The starting design was a nanobody that sat with its three CDRs and part of its framework against a mostly loop-built surface of a Eubacterium phosphoesterase. Structures and outcomes alike were computed, so every effect on binding is a prediction.

Target: MKERGDNMRILVISDSHGQLGNLNEILKEAGKVDRVIHLGDAVGQDEEIREMCGCPVTIVRGNCDFYSKNELVEIVEEENVKIFATHGHRFNVEYSVNDLCNAAREEGCSVALYGHTHVPDVSYCKDVLVMNPGSISRPRQASGRPTYGIVTIGSNGEARADTYSL

Starting nanobody: QVQLVESGGGLVQAGGSLRLSCAASGSISSDDAFGWYRQAPGKQRELVAAIYSEDFAMYADSVKGRFTLSRDNAKNTVYLQMNSLKPEDTAVYYCNVEKHDDYWGQGTQVTVSS

Predicted structure:
Amino acid sequence: MKERGDNMRILVISDSHGQLGNLNEILKEAGKVDRVIHLGDAVGQDEEIREMCGCPVTIVRGNCDFYSKNELVEIVEEENVKIFATHGHRFNVEYSVNDLCNAAREEGCSVALYGHTHVPDVSYCKDVLVMNPGSISRPRQASGRPTYGIVTIGSNGEARADTYSL
Amino acid sequence: QVQLVESGGGLVQAGGSLRLSCAASGSISSDDAFGWYRQAPGKQRELVAAIYSEDFAMYADSVKGRFTLSRDNAKNTVYLQMNSLKPEDTAVYYCNVEKHDDYWGQGTQVTVSS
């Protein structure tokens, strides 16, 4: 249980595609986090990811997770902030975050997390904070560096999202 | 919108081979993963093999070593080479792509006689 007054910190990773070589470094760089959200395309490594993280882990189903029984969408609530977590392939995120944003608002979420594109991004769509952490193993942005995200929630329920490169 | 068309099914004796094709058209890219499923009469549809890229495919334990999945990105076509066929492989075989919607082909019948 988190002490009163400390910010809630959520590590957000995605699109590992069977390659977890960077995860230990990411965990070290992120420092203490209260939970991990993996946005899909874990490709059969769910239990290994849970073991490496050593804290609560939510994993959603990506389009390459053919054997997975994970949900396509998870609603994660922390400090009265509702987070809409999905891989995004069902919401056309390669073209626009509009469908994702609308779905998040329908569920009362103020934060929406997606992956799939392998490109980190933070934006607002209407009143929803939208983040893609990029890929920890197969980046597609110009830098070519693996990326991850952190969602920080203050004690007053204010959320922010930041992406980082290794 | 995606359309998938399976072909290559038929009747074959046990130990024989067949090659299935799944031709995709519409909004398809080299990053789209394809799955092959099968459904025998009275059984649930089951995943047989999936391909994420030319170099990365996964197979159900029941078909490992006998089936090989490949793709031709220029033609947006995936191929399932089925060798050493057994009567237990008898099923309708379906191609699938999971994007905004689930897209399925019409299926192609494979019948393996003993």
């Amino acid at each position: 249980m988190k002490e009163r007054g400390d910010n809630m910190r959520i590590l957000v990773i995605s699109d590992s595609h069977g390659q977890l070589g960077n995860l230990n470094e990411i965990l070290k760089e992120a420092g203490k986090v209260d939970r991990v959200i993996h946005l899909g395309d874990a490709v059969g490594q769910d239990e290994e990811i849970r073991e490496m993280c050593g804290c609560p882990v939510t994993i959603v189903r990506g389009n390459c997770d053919f054997y997975s029984k994970n949900e396509l969408v998870e609603i994660v609530e922390e400090e009265n902030v509702k987070i809409f977590a999905t891989h995004g392939h069902r919401f056309n995120v390669e073209y626009s975050v509009n469908d994702l944003c609308n779905a998040a608002r329908e569920e009362g979420c103020s934060v929406a997390l997606y992956g799939h594109t392998h490109v980190p991004d933070v934006s607002y769509c209407k009143d929803v904070l939208v983040m893609n952490p990029g890929s920890i193993s197969r980046p597609r942005q110009a830098s070519g560096r693996p990326t991850y995200g952190i969602v920080t929630i203050g004690s007053n329920g204010e959320a922010r999202a930041d992406t980082y490169s290794l | 919108q995606v359309q998938l068309v399976e072909s290559g099914g038929g009747l074959v004796q046990a130990g024989g081979s067949l090659r299935l094709s799944c031709a995709a058209s519409g909004s398809i890219s080299s990053d789209d993963a394809f799955g092959w499923y099968r459904q025998a009469p009275g059984k649930q549809r089951e995943l047989v093999a999936a391909i994420y890229s030319e170099d990365f495919a996964m197979y159900a334990d029941s078909v490992k070593g006998r089936f090989t999945l490949s793709r031709d990105n220029a033609k947006n076509t995936v191929y399932l080479q089925m060798n050493s066929l057994k009567p237990e492989d008898t099923a309708v075989y379906y191609c699938n792509v999971e994007k905004h919607d689930d897209y399925w082909g019409q299926g192609t019948q494979v019948t393996v006689s003993s």

Numbering runs sequentially along each chain. The binder's Ala33, Tyr37, Leu47, Ala50 and Tyr52 gathered around target Phe66, while Leu47 and Met58 met target Tyr67. In CDR3, Glu98 formed salt bridges with target Arg61 and Arg90. Each step mutated the parent, the best design up to that point.

## Step 1: CDR3

His100→Glu replaced a residue that lay against target Arg90 and hydrogen-bonded to the backbone there and at His89. The complex was predicted to form more readily, and this became the parent. Glu100 only grazed the target, but binder Lys99 gained a backbone hydrogen bond to target Arg90 and a salt bridge to Glu94. The benefit probably came from the loop resettling.

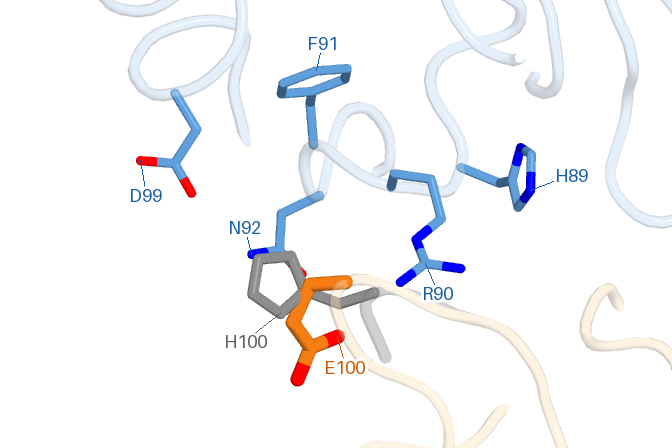
His100→Glu near target His89, Arg90 and Asn92, with the old side chain gray, the new one orange and target residues blue. In every panel, a dashed line is a polar contact in that particular model; the discussion ignores those that don't recur across predictions.

## Step 2: All three CDRs

Asp31→Gln + Phe56→Tyr + Lys99→Arg altered residues touching target Arg140, Val43 and Arg90/Glu94, respectively. The target was expected to be bound far worse than by the parent. No reliable pose emerged, so these conservative-looking mutations could not be judged separately.

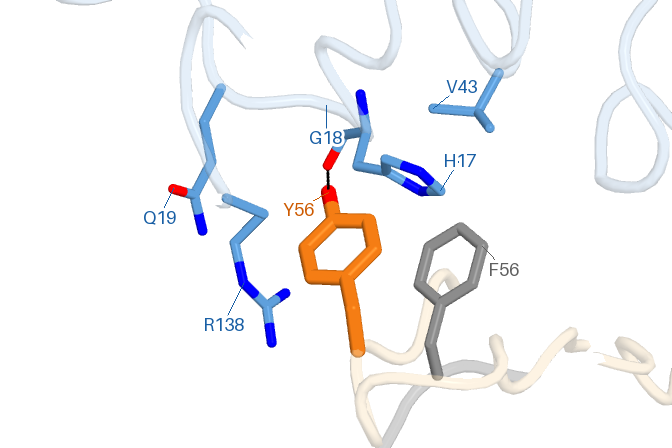
Phe56→Tyr near target His17, Val43 and Arg138.

## Step 3: CDR2

Ala50→Pro changed a side chain resting on target Phe66. It seemed not to matter for predicted binding, and the parent stayed. Proline kept the contact, suggesting that either compact, nonpolar residue suited the spot.

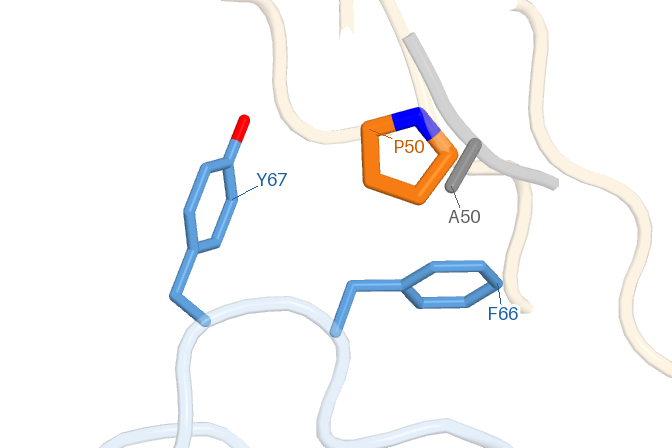
Ala50→Pro beside target Phe66 and Tyr67.

## Step 4: CDR2 and CDR3

Tyr59→Trp + Glu98→His changed a residue grazing target Tyr67 and the acid bridging target Arg61 and Arg90. Modeling suggested a large loss of affinity, with no dependable pose. Removing a negative charge from between two arginines was the likelier cause, though it was not tested alone.

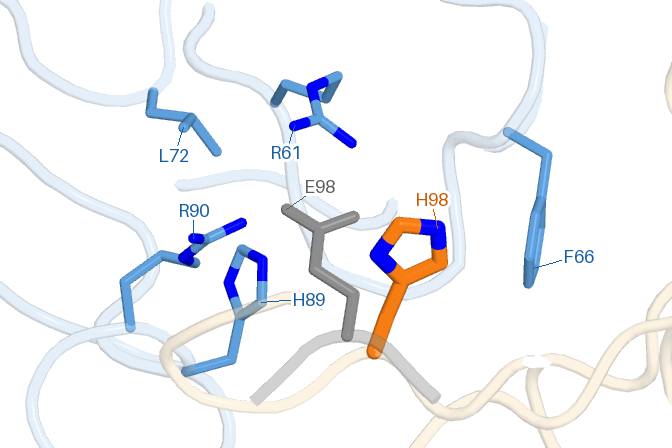
Glu98→His, laid onto the earlier design's pose, near target Arg61, His89 and Arg90.

## Step 5: CDR2

Tyr52→Pro removed a ring that, in this parent, contacted target His17 and Cys64 and hydrogen-bonded to Arg140. The modeled complex formed about as readily, and the parent was kept. Proline lay against target Cys64 and Phe66, while binder Asp55 gained a salt bridge to target Arg138, perhaps offsetting the lost contacts.

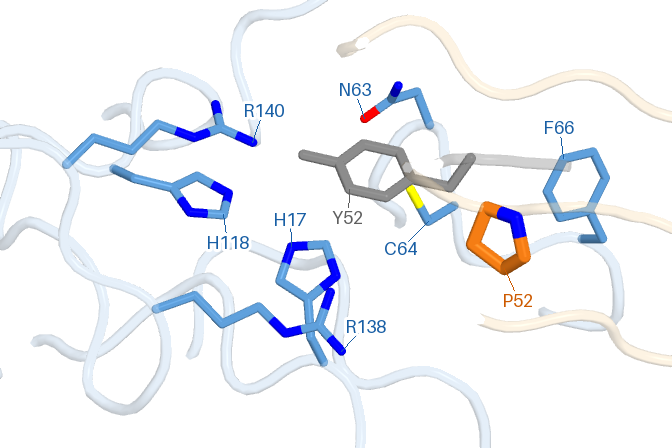
Tyr52→Pro among target His17, Cys64, Phe66 and Arg140.

## Step 6: All three CDRs

Ser27→Gly + Met58→Ile + Glu100→Asp changed two lightly touching residues and the methionine lying across target Phe66 and Tyr67. Predicted binding fell far below the parent's, and the binder could not be placed with confidence. Branched isoleucine may have fitted those rings poorly, but the other mutations could have contributed.

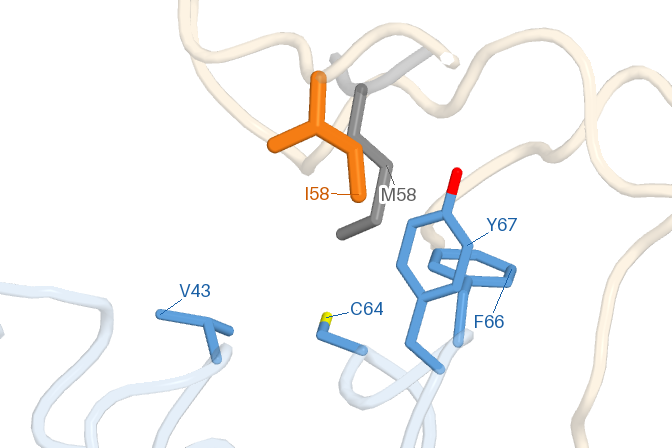
Met58→Ile beside target Phe66 and Tyr67.

## Step 7: CDR1

Ser30→Trp + Asp31→Asn replaced a serine with no steady contact and an aspartate paired with target Arg140. The pair seemed to help predicted binding greatly and became the parent. Trp30 packed against target Thr117, His118 and Arg140, while Asn31 hydrogen-bonded to target His116 and, through its backbone, Asn63. The broad indole surface and new hydrogen bonds together apparently outweighed the lost salt bridge.

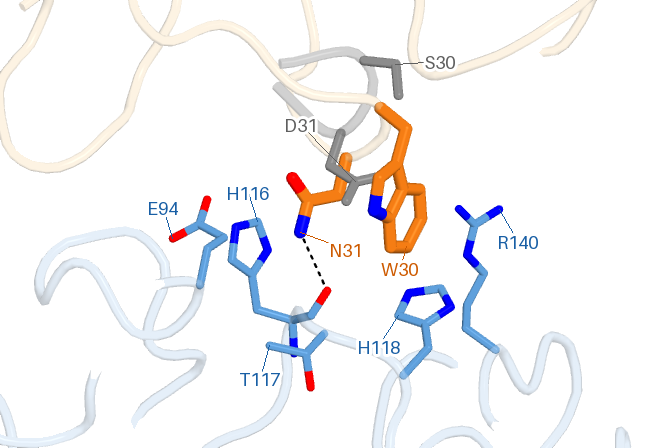
Ser30→Trp + Asp31→Asn near target His116, Thr117, His118 and Arg140.

## Step 8: CDR1 and CDR3

Trp30→Thr + Phe34→Trp + Lys99→Tyr changed the new tryptophan, a residue skimming target Phe66, and the lysine paired with target Glu94. Modeling indicated a steep drop in affinity and gave no trustworthy pose. Giving up both the indole and the positive charge plausibly cost too much.

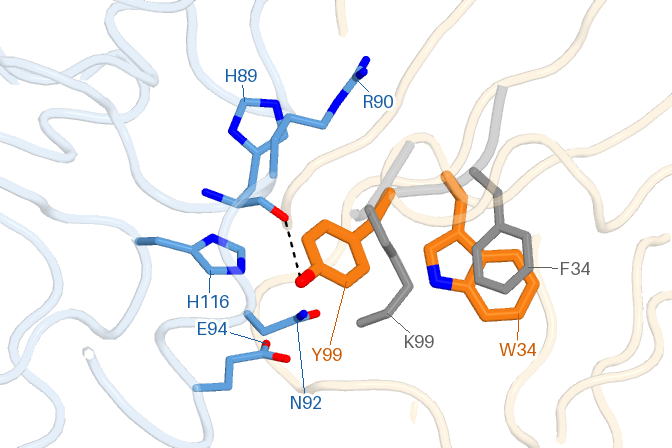
Phe34→Trp + Lys99→Tyr, with target His89, Arg90 and Glu94.

## Step 9: All three CDRs

Ser29→Arg + Ser53→Glu + Lys99→His replaced serines brushing target Glu94 and Arg138, along with that same lysine. The complex was predicted to form much less readily. Arg29 paired with target Glu94 and Glu53 with target Arg140, but His99 hardly made contact, Trp30 left target Thr117 and His118, and Asn31 lost its bond to the target's His116 backbone. The new salt bridges apparently did not compensate for the displaced CDR1.

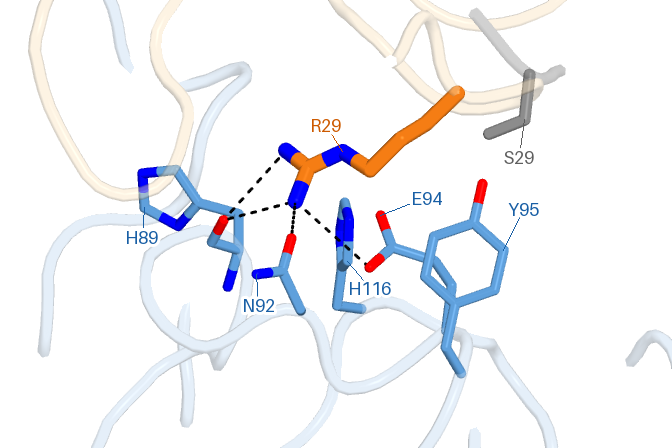
Ser29→Arg near target His89, Asn92, Glu94 and Tyr95.

## Step 10: CDR1

Gly35→Ile added a side chain where the binder just reached target Phe66. The target was expected to be bound far more weakly, and no convincing pose was found. There was probably too little room for so bulky a residue.

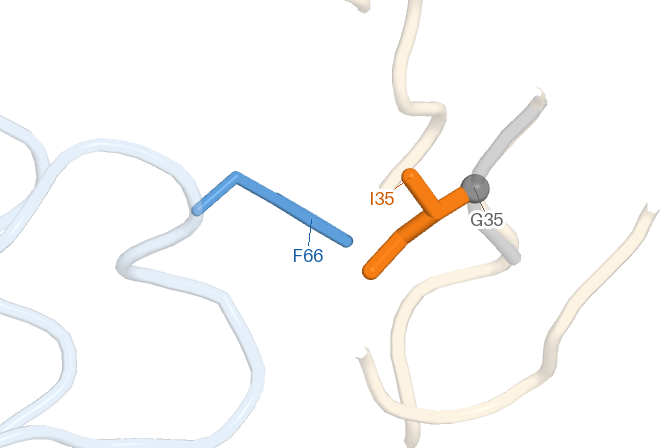
Gly35→Ile, laid onto the earlier design's pose, beside target Phe66.

## Step 11: All three CDRs

Trp30→Ile + Tyr52→Ser + Lys99→Tyr removed the rings lying on target His118 and Cys64, respectively, and the charge facing target Glu94. The set seemed to hurt predicted binding badly, leaving the pose unresolved. Position 52 had already tolerated losing its ring, which made the other two more suspect, although serine was never tried alone.

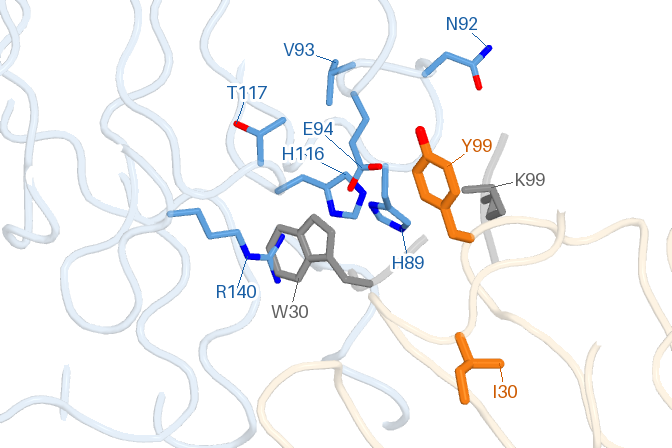
Trp30→Ile + Lys99→Tyr near target Glu94, Thr117 and Arg140.

## Step 12: CDR1 and CDR2

Gly35→Ala + Tyr52→Met + Ser53→Asp changed residues grazing target Phe66, packing against His17 and Cys64, and grazing Arg138, respectively. Modeling suggested a gain in affinity, and all three were carried forward. Ala35 packed on target Phe66, Met52 kept the tyrosine's contacts, and Asp53 formed a salt bridge with target Arg138. Binder Phe56 also reached target Cys64. A methyl group apparently fitted where isoleucine had not, but the credit belonged to the set.

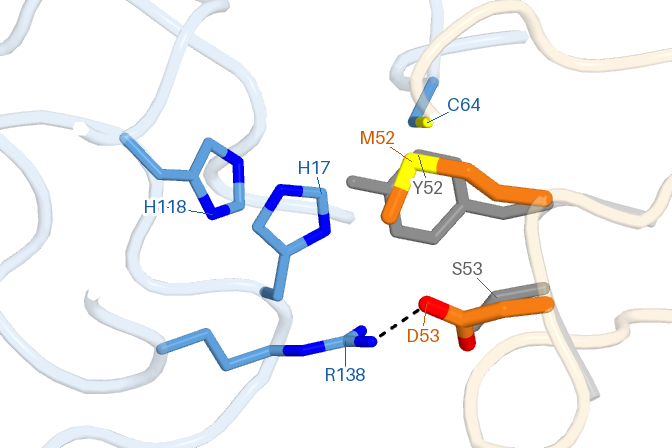
Tyr52→Met + Ser53→Asp near target His17, Cys64 and Arg138.

## Step 13: CDR1 and CDR3

Ile28→Leu + Lys99→Trp + Asp102→Thr changed light contacts with target Tyr95 and Arg90, plus the lysine bridging to target Glu94. The modeled complex formed far less readily. Trp99 kept the backbone hydrogen bond and Thr102 added a bond to target Arg90, but the Glu94 salt bridge vanished, as did binder Glu98's bridge to target Arg61. Weakened charge pairing was a plausible cause.

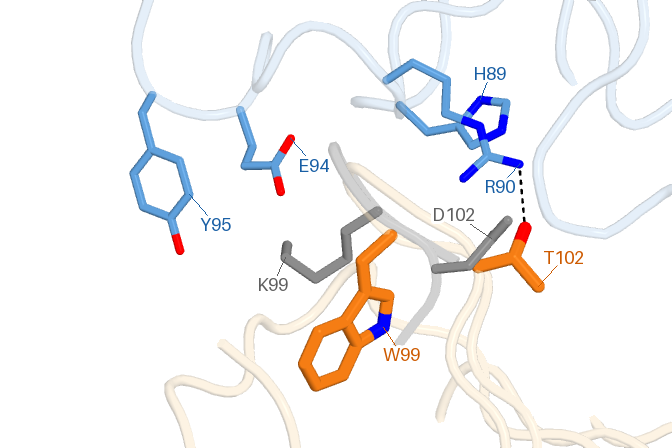
Lys99→Trp + Asp102→Thr near target Arg90 and Glu94.

## Step 14: CDR1

Ala33→Ile enlarged a side chain sitting on target Phe66. Binding was predicted to be much poorer than the parent's. Ile33 also reached target Asn63 and Cys64, but binder Met52 lost target His17 and Cys64, and Met58 lost target Tyr67. The extra bulk seemed to have levered CDR2 away.

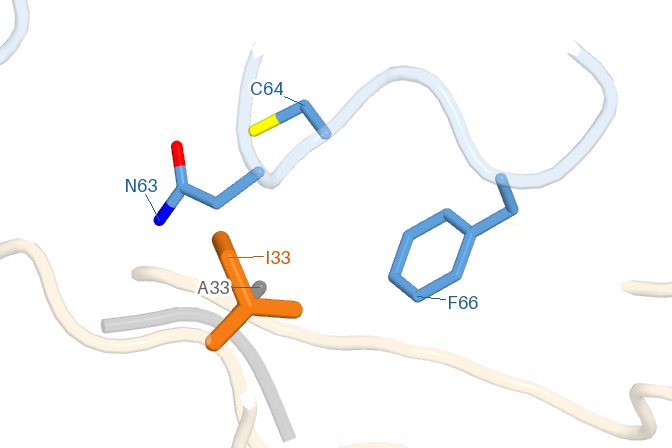
Ala33→Ile against target Asn63, Cys64 and Phe66.

## Step 15: CDR1

Ser27→Leu + Ala33→Val changed a serine skimming target Tyr95 and the same alanine. Together they made little difference to predicted binding and were not kept. Leu27 packed on target Tyr95 and Val33 on target Asn63 and Phe66, while Met52 lost only target Cys64. Valine probably crowded the site less than isoleucine, though Leu27 may have masked a cost.

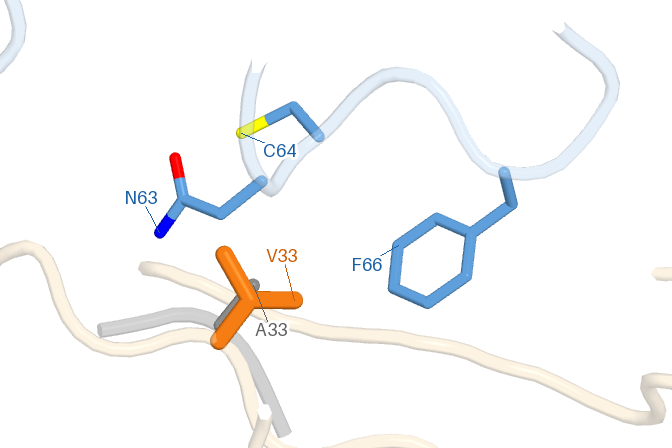
Ala33→Val beside target Asn63, Cys64 and Phe66.

## Step 16: CDR1 and CDR3

Asn31→His + Asp102→Ser replaced the asparagine bonded to target Asn63 and His116 and an acid at the edge of target Arg90. Modeling pointed to a large loss of affinity. His31 touched target Glu94, His116 and Thr117 without those hydrogen bonds, and Ser102 remained marginal. Ala33 lost target Phe66 and Glu98 lost its bridge to target Arg61, suggesting that the binder had shifted.

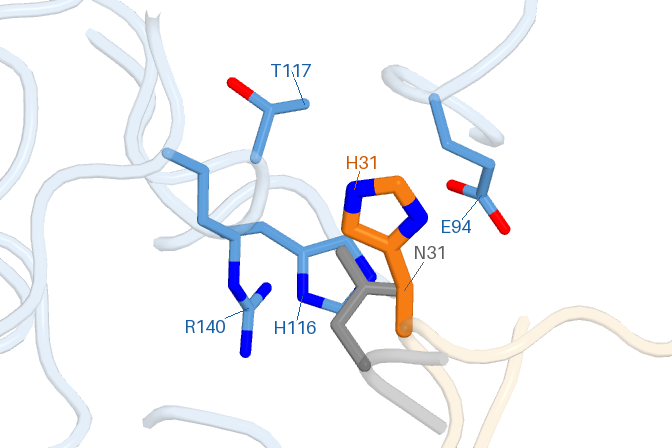
Asn31→His near target Glu94, His116 and Thr117.

## Step 17: CDR1 and CDR2

Asp32→Glu + Asp53→Thr changed one acid close to target Glu94 and another paired with target Arg138. The complex was predicted to form much less readily. Glu32 still faced a like charge, and Thr53 scarcely touched the arginine, so a salt bridge had apparently been lost with no relief from repulsion.

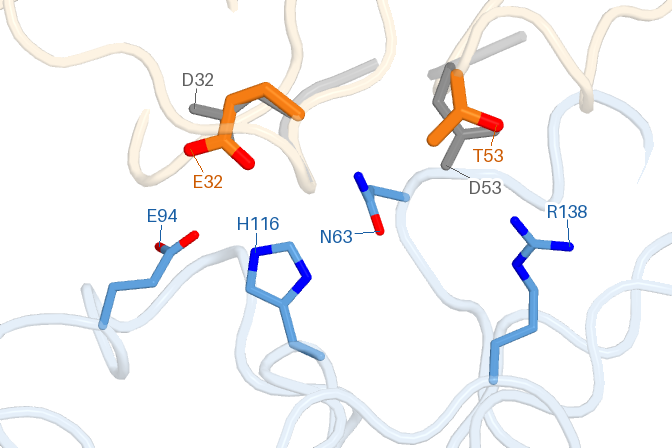
Asp32→Glu + Asp53→Thr near target Glu94 and Arg138.

## The resulting design

The best design came from step 12 and carried Ser30→Trp + Asp31→Asn + Gly35→Ala + Tyr52→Met + Ser53→Asp + His100→Glu. It had a confidently modeled interface and was predicted to bind far better than the start.

Final nanobody: QVQLVESGGGLVQAGGSLRLSCAASGSISWNDAFAWYRQAPGKQRELVAAIMDEDFAMYADSVKGRFTLSRDNAKNTVYLQMNSLKPEDTAVYYCNVEKEDDYWGQGTQVTVSS

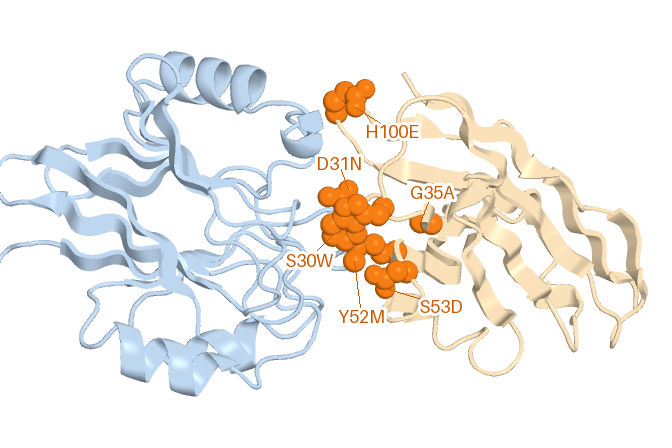
The final complex, with the target pale blue, the binder pale orange and side chains differing from the start as orange spheres.

The predictions favored a close nonpolar fit around target Phe66 and Tyr67, with small binder residues at 33, 35 and 50, flanked by Leu47 and Met58. Isoleucine at 33 or 35 was strongly disfavored even alone. Position 52 was more forgiving, accepting tyrosine, proline or methionine against target Cys64.

Around that patch, the models favored Trp30 against target His118 and Arg140, Asn31 hydrogen-bonding to target His116, and complementary charges: Asp53 for target Arg138, Glu98 for target Arg61 and Arg90, and Lys99 for target Glu94. Every variant that replaced one of these five was predicted to bind far worse, although each carried other mutations too. The predictions argued against adding bulk or salt bridges at the expense of these contacts.